Side-chain swaps in a minibinder against bacterial thioredoxin

The target is bacterial thioredoxin: MVKQVTDATFASETKNGVVLIDFWAPWCGPCRIQGPILDELAAEMGDKVTIAKVDVDQNPATASKFGIMSIPTLMVKKDDKVVETLVGVHRKEQLASILEKYL

The starting minibinder is: QSVFERIKERMRELVKKHGVPEKYVEILAEIYYYIHLGGEEEISEKEFNGMVAYMDRNVKMLAEIIRKANQ

Computed backbone of the complex, before any changes:
Amino acid sequence: MVKQVTDATFASETKNGVVLIDFWAPWCGPCRIQGPILDELAAEMGDKVTIAKVDVDQNPATASKFGIMSIPTLMVKKDDKVVETLVGVHRKEQLASILEKYL
Amino acid sequence: QSVFERIKERMRELVKKHGVPEKYVEILAEIYYYIHLGGEEEISEKEFNGMVAYMDRNVKMLAEIIRKANQ
Repeated sequence: MVKQVTDATFASETKNGVVLIDFWAPWCGPCRIQGPILDELAAEMGDKVTIAKVDVDQNPATASKFGIMSIPTLMVKKDDKVVETLVGVHRKEQLASILEKYL
Repeated sequence: QSVFERIKERMRELVKKHGVPEKYVEILAEIYYYIHLGGEEEISEKEFNGMVAYMDRNVKMLAEIIRKANQ
């Protein structure tokens, strides 16, 4: 399922495998659209990928480290390397296709 | 007052605080209202303050980018 990660847990929770990270905030309208899409994606892809969310209000250090100046922003990591940065709301099928590239 | 006008008032303060030219206030306010907030007309005080804190951090970063670009 979708993990909630923090400044303290980001490194350990996103280090291994294919990870999709959603940078979001409670006040962000488009982020509310992206959230359910990620829930569906997590259900479909199962253990193939890790899907995580970072609340930028609660975790400003992580947002700053990666220069997240627009939300939602989706970031894909493969074995601790950032391989994609996707600004804005993205469809489930597009995200699945992108993630499959790194499996 | 409207959520957009509230955002614009806070953006004016933030650009002044961080040294971003005032001419950017309107476009930055539009970005936060339409793109980040999604045009919502109801926002709790806690949510609004969170957005302003995020605006503050981003305006600070923008100011640094502008300063370096002018070197």

Every statement about binding comes from a predicted interface, with structures and outcomes alike computed rather than measured.

1. Following R57F, predicted binding to the target is reduced. In the starting design, our first template, the binder's R57 sits on helix 3, hydrogen bonds to the backbone of target V56 and rests against target P60. The variant cannot be placed on the target with confidence. A phenyl ring has no hydrogen bond to offer, which may be the trouble, and we keep the template.

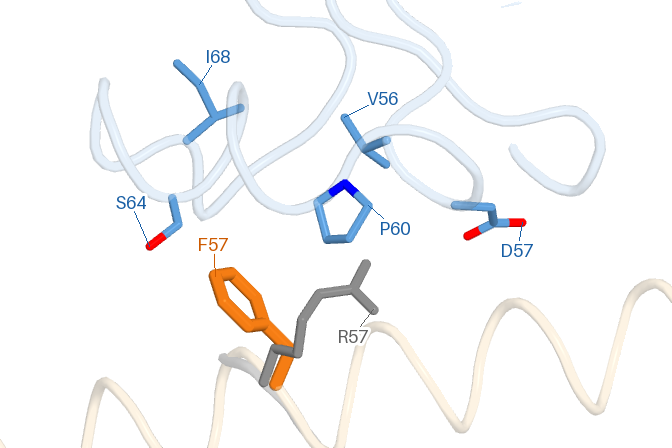
R57F near target V56, P60 and S64, with the old side chain gray, the new one orange and target residues blue. Only one of the repeated predictions is pictured each time, with dashes for its possible hydrogen bonds; the discussion ignores those that don't recur across predictions.

2. The binder with Y54F is expected to bind far more avidly than the template. Its Y54, on helix 3, lies against target W27, V56, M69 and I71 and hydrogen bonds to the backbone of I68 and S70. Phenylalanine keeps all that packing but gives up the hydrogen bonds, and binder H36 loses its bond to the I71 backbone. Lost bonds hardly explain a gain, but perhaps this greasy patch prefers a ring with no hydroxyl to bury. This variant becomes the template.

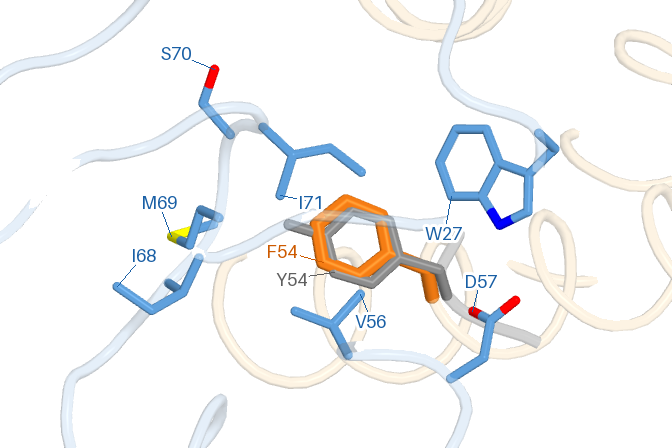
Y54F among target W27, V56, M69 and I71.

3. Consider G50A, which in the model leaves binding about where it was. Binder position 50, on helix 3, only grazes target W27 and D57, whether it holds glycine or alanine. Alanine generally suits a helix better, but its methyl group finds no new partner here. The template is unchanged.

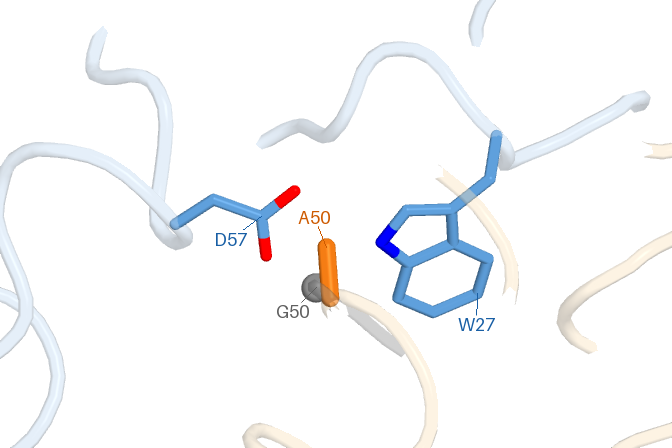
G50A beside target W27 and D57.

4. Against the template, E47H/G50A is predicted to make a better binder. On helix 3, the binder's E47 leans on target W27, and histidine keeps that contact while also reaching P26. A50 again just brushes W27 and D57. Since G50A alone made little difference, histidine is the likelier source of the gain, perhaps because a flat, polar ring suits the edge of a tryptophan and a proline. Both swaps are carried forward.

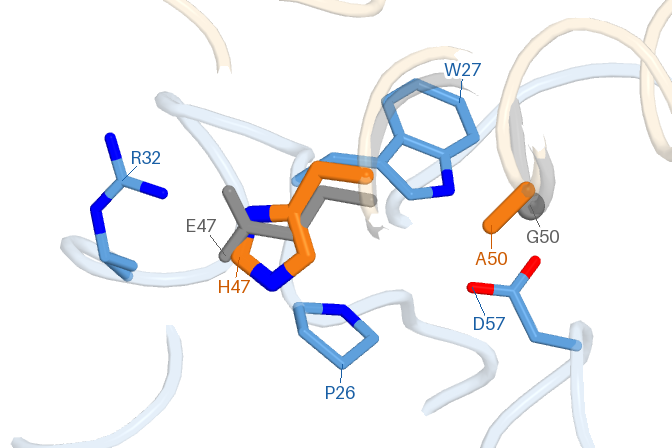
E47H/G50A with target P26, W27 and D57.

5. In the calculation, M51N/R57Q appears to compromise binding severely. The template's M51, on helix 3, presses on target W27, while its R57 holds the V56 backbone and P60. The variant has no reliable bound arrangement. Asparagine is shorter and more polar than methionine, and glutamine lacks arginine's reach and charge, so either could be responsible. We take neither.

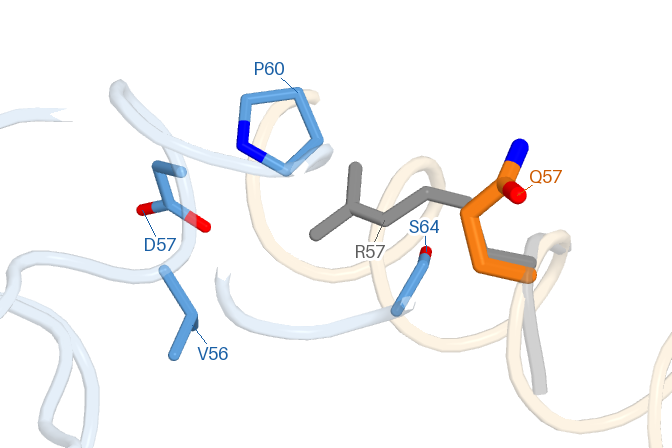
R57Q near target V56 and P60, with the variant laid onto the earlier design's pose.

6. Following H47I, modelled binding drops sharply. The binder's H47 lies against target P26 and W27, but with isoleucine there the prediction settles on no convincing complex. Glutamate and histidine, both polar, have been accommodated here, so a branched, purely greasy side chain may be the wrong kind. Histidine stays.

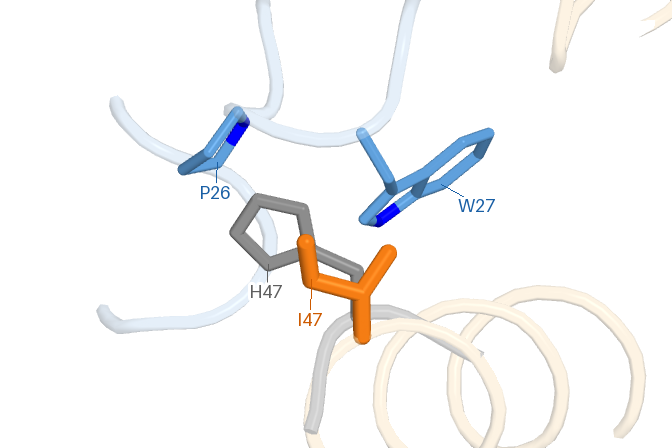
H47I beside target P26 and W27.

7. The binder with A50F/L62I should, by prediction, bind less avidly than the template. Both swaps are on helix 3, and both turn a glancing contact into a closer one: F50 meets target D57, and I62 meets target M69. So more contact need not mean a better design. A greasy ring is an awkward neighbor for aspartate, and isoleucine suits a helix less well than leucine, but we cannot separate the two effects. Both are dropped.

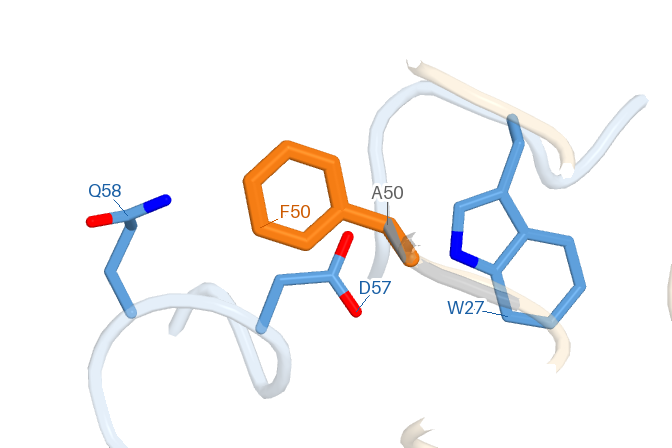
A50F near target W27, D57 and Q58.

8. Consider M51Y, which the model expects to worsen binding greatly. The binder's flexible methionine fits against target W27, whereas the tyrosine variant yields no trustworthy placement. One might hope for two aromatic rings to stack, but the space beside W27 may call for a slender side chain that can bend. We keep M51.

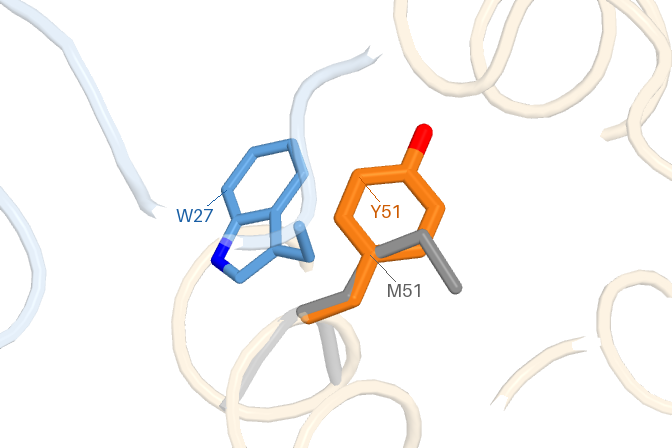
M51Y next to target W27.

9. Against the template, I35L/L37I is predicted to give a poorer binder. Both positions are on the binder's helix 2. Residue 35 skims target P30 and I71 before and after. Residue 37 still touches W27, but its backbone hydrogen bond to the backbone of target G29 disappears. Isoleucine branches close to the main chain and may shift it, although the paired swaps leave the cause uncertain. The template stands.

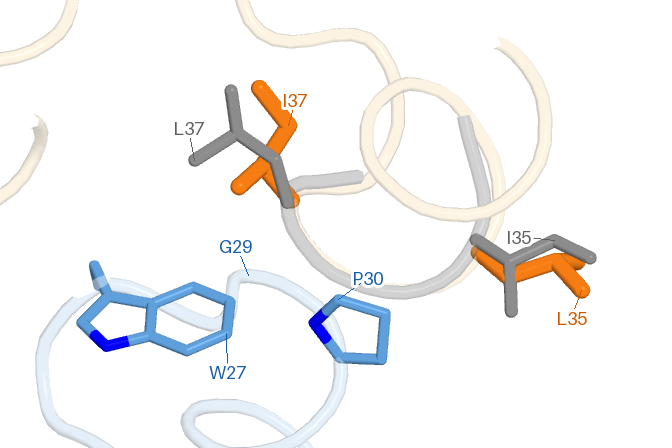
I35L/L37I with target W27, G29 and P30.

10. As modelled, R57V appears to compromise binding badly. Where the binder's arginine reaches the V56 backbone and P60 of the target, valine makes no lasting contact at all. Over on helix 2, binder L37 also comes away from target W27. That suggests the arginine helps to seat the binder as a whole, and we retain it.

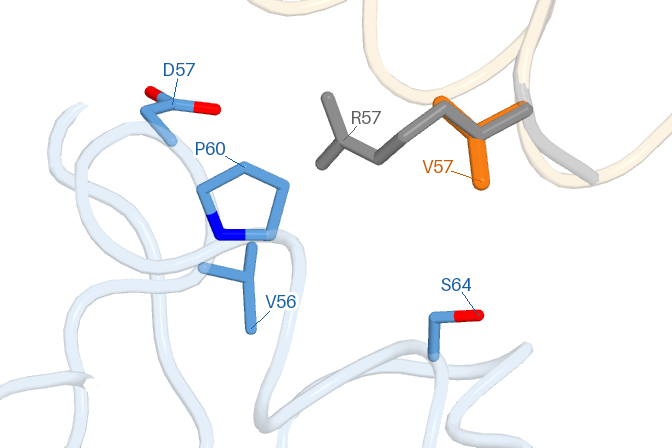
R57V near target V56, D57 and P60.

11. Following F54L, predicted binding is greatly reduced. The binder's F54 spans target W27, V56, M69 and I71, while leucine reaches only W27 and V56. Elsewhere, binder M61 picks up target G67, and binder H47 loses target P26. Leucine is hydrophobic too, but it seems too small to cover this patch as the ring does. F54 remains.

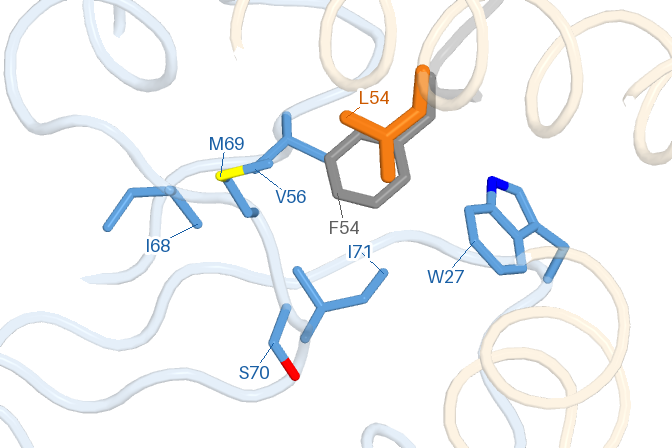
F54L among target W27, V56, M69 and I71.

12. The binder with R57L is expected to bind much less avidly than the template. The hydrogen bond to the target's V56 backbone is gone, and the packing against P60 dwindles to a light touch. Phenylalanine, valine and leucine have now all fared worse here, so hydrophobic bulk apparently cannot replace a long side chain that ends in hydrogen bond donors. The swap is set aside.

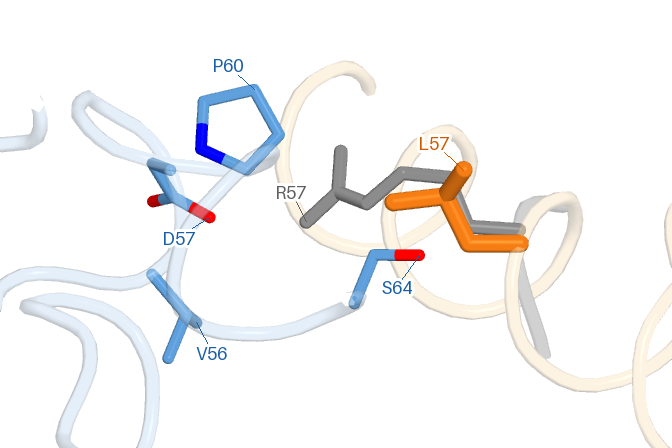
R57L near target V56, D57 and P60.

13. Consider H36N, which is predicted to improve binding. In the current template, H36 on helix 2 sits against target W27, S70 and I71 and hydrogen bonds to S70. Asparagine keeps all of this and restores a hydrogen bond to the I71 backbone. Binder Y32 also gains a bond to the target's M69 backbone, and binder M61 now meets S64 and G67. The smaller amide plausibly lets the binder settle more snugly along this target loop. This is our new template.

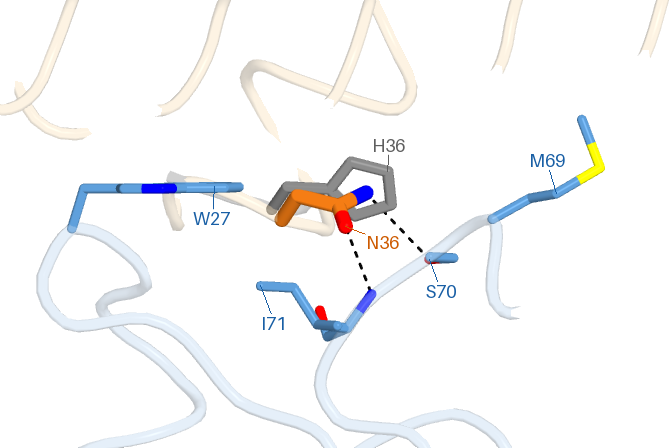
H36N with target W27, M69, S70 and I71.

14. Against the template, L37Q/E40L is predicted to leave us with a poorer binder. Q37 preserves both the contact with target W27 and the backbone bond to G29. In the binder's adjoining loop, however, E40 forms a salt bridge with target R32, which L40 scarcely reaches. The missing charge pair is the visible loss, though neither swap is tested alone. We adopt neither.

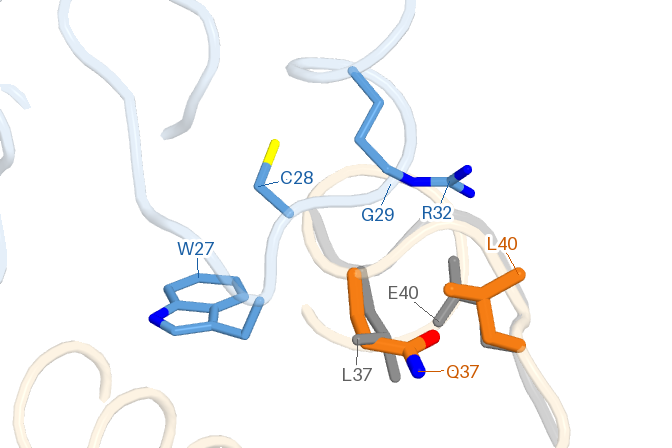
L37Q/E40L with target W27, G29 and R32.

15. In the prediction, Y32L appears to be roughly neutral. The binder's Y32, on helix 2, hydrogen bonds to the backbone of target M69, and leucine trades that for packing against W27. Binder N36, F54 and M61 also lose their packing with target S70, M69 and S64, respectively. The new hydrophobic contact may compensate, but the contacts alone don't explain so even a result. The template keeps Y32.

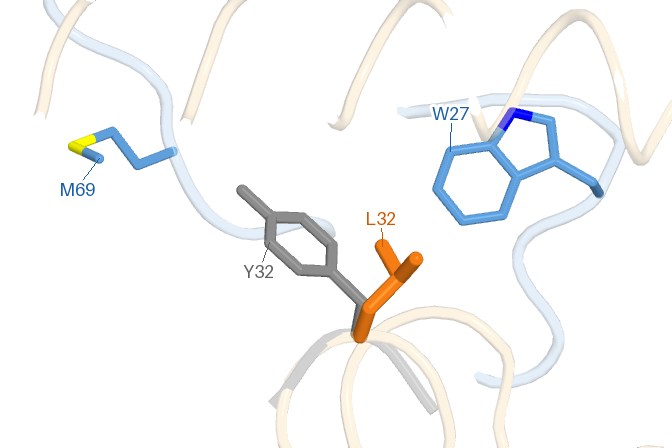
Y32L near target W27 and M69.

16. Following F54M, computed binding is reduced. In this template, F54 touches target W27, V56, M69, S70 and I71, and methionine lets go of V56 and M69. Binder Y32 exchanges its bond to the M69 backbone for contact with W27, N36 loses its bond to S70, and M61 leaves S64. As with leucine, a side chain without a ring covers only part of the patch, which probably unsettles its neighbors. We stay with phenylalanine.

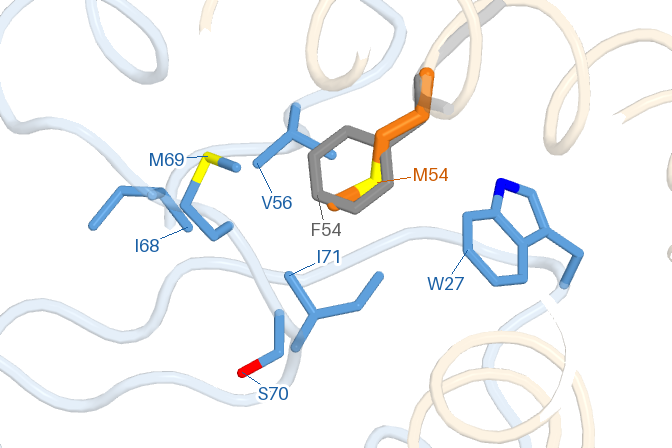
F54M among target W27, V56, M69 and I71.

17. The binder with F54I/M61N should bind far less avidly than the template, according to the model. These swaps remove the binder's central ring and, further along helix 3, the methionine that lies against target S64, G67 and M69. No dependable complex emerges. The result fits the other losses of the ring at 54, so it tells us little about position 61 by itself. Neither swap goes forward.

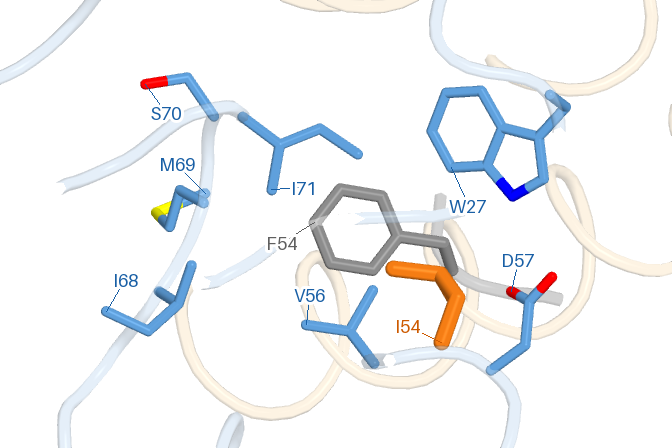
F54I among target W27, V56, M69 and I71.

18. Consider E40A/R57D, which is predicted to weaken binding considerably. Binder A40 has no salt bridge to target R32 and no other stable contact. The binder's new aspartate loses the bond to the V56 backbone and only skims P60, and its negative charge may be unwelcome near the target's own D57. Binder L37 also loses its backbone bond to G29, and M61 its contact with S64. With two polar links removed together, we cannot divide the blame, and the template holds.

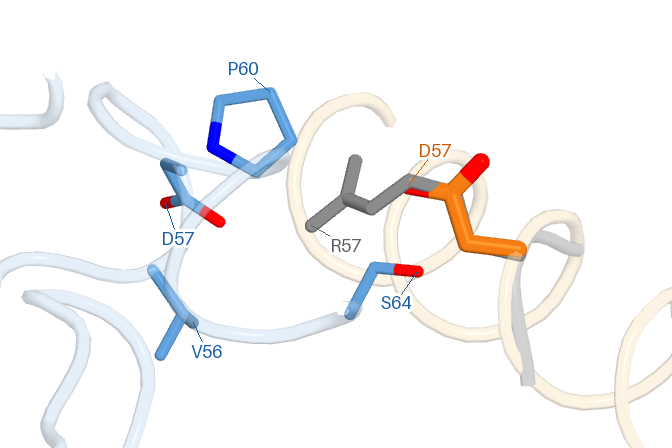
R57D near target V56, D57 and P60.

19. Against the template, H47L is predicted to make a much poorer binder. In this template the binder's H47 touches only target W27, and leucine does the same. The losses come elsewhere, as binder Y32 gives up its bond to the M69 backbone and N36 its packing against S70 and I71. The local contact doesn't explain this, but the result echoes isoleucine and again suggests that position 47 dislikes an aliphatic side chain. We keep histidine.

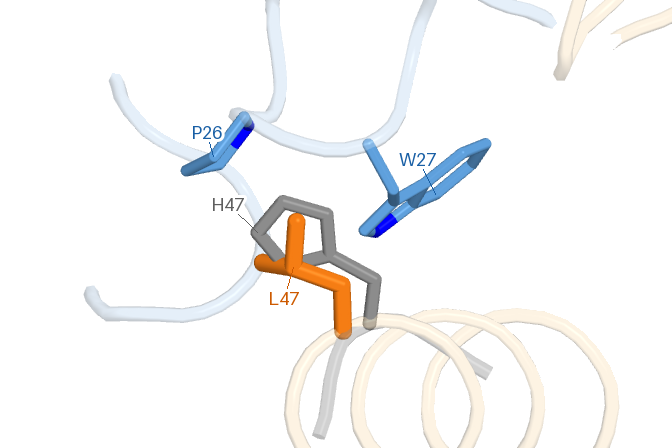
H47L beside target P26 and W27.

The best design overall is variant 13, which carries H36N/E47H/G50A/Y54F. It has a confidently modelled interface and is predicted to bind far better than the starting design.

Its sequence is: QSVFERIKERMRELVKKHGVPEKYVEILAEIYYYINLGGEEEISEKHFNAMVAFMDRNVKMLAEIIRKANQ

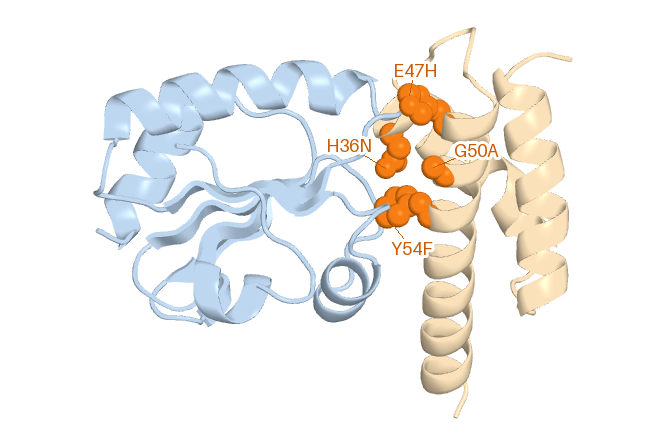
The whole final complex, with the target pale blue, the binder pale orange and the side chains that differ from the start as orange spheres.

So what does this thioredoxin want from a binder? The predictions favor a hydrophobic center built around the target's W27 and its loop from M69 to I71. Binder position 54 does best with phenylalanine, ahead of tyrosine, leucine and methionine. Binder N36, L37, H47 and M51 also gather around W27. Position 36 favors a compact amide that can hydrogen bond to S70 and the I71 backbone, position 47 a polar ring, and position 51 flexible methionine over tyrosine.

Around that center, the predictions favor keeping the polar links, above all from binder R57 to the target's V56 backbone. Binder E40 pairs with target R32, and the L37 backbone with G29, though the evidence for both comes from paired swaps. Binder N58 bonds to the M69 backbone and M61 covers S64, G67 and M69, but neither is tested alone. There is some freedom at position 32, which accepts tyrosine or leucine, and at 50, which accepts glycine or alanine.

The predictions argue against removing the ring at 54, putting leucine or isoleucine at 47, placing tyrosine at 51, and replacing arginine at 57 with a hydrophobic side chain.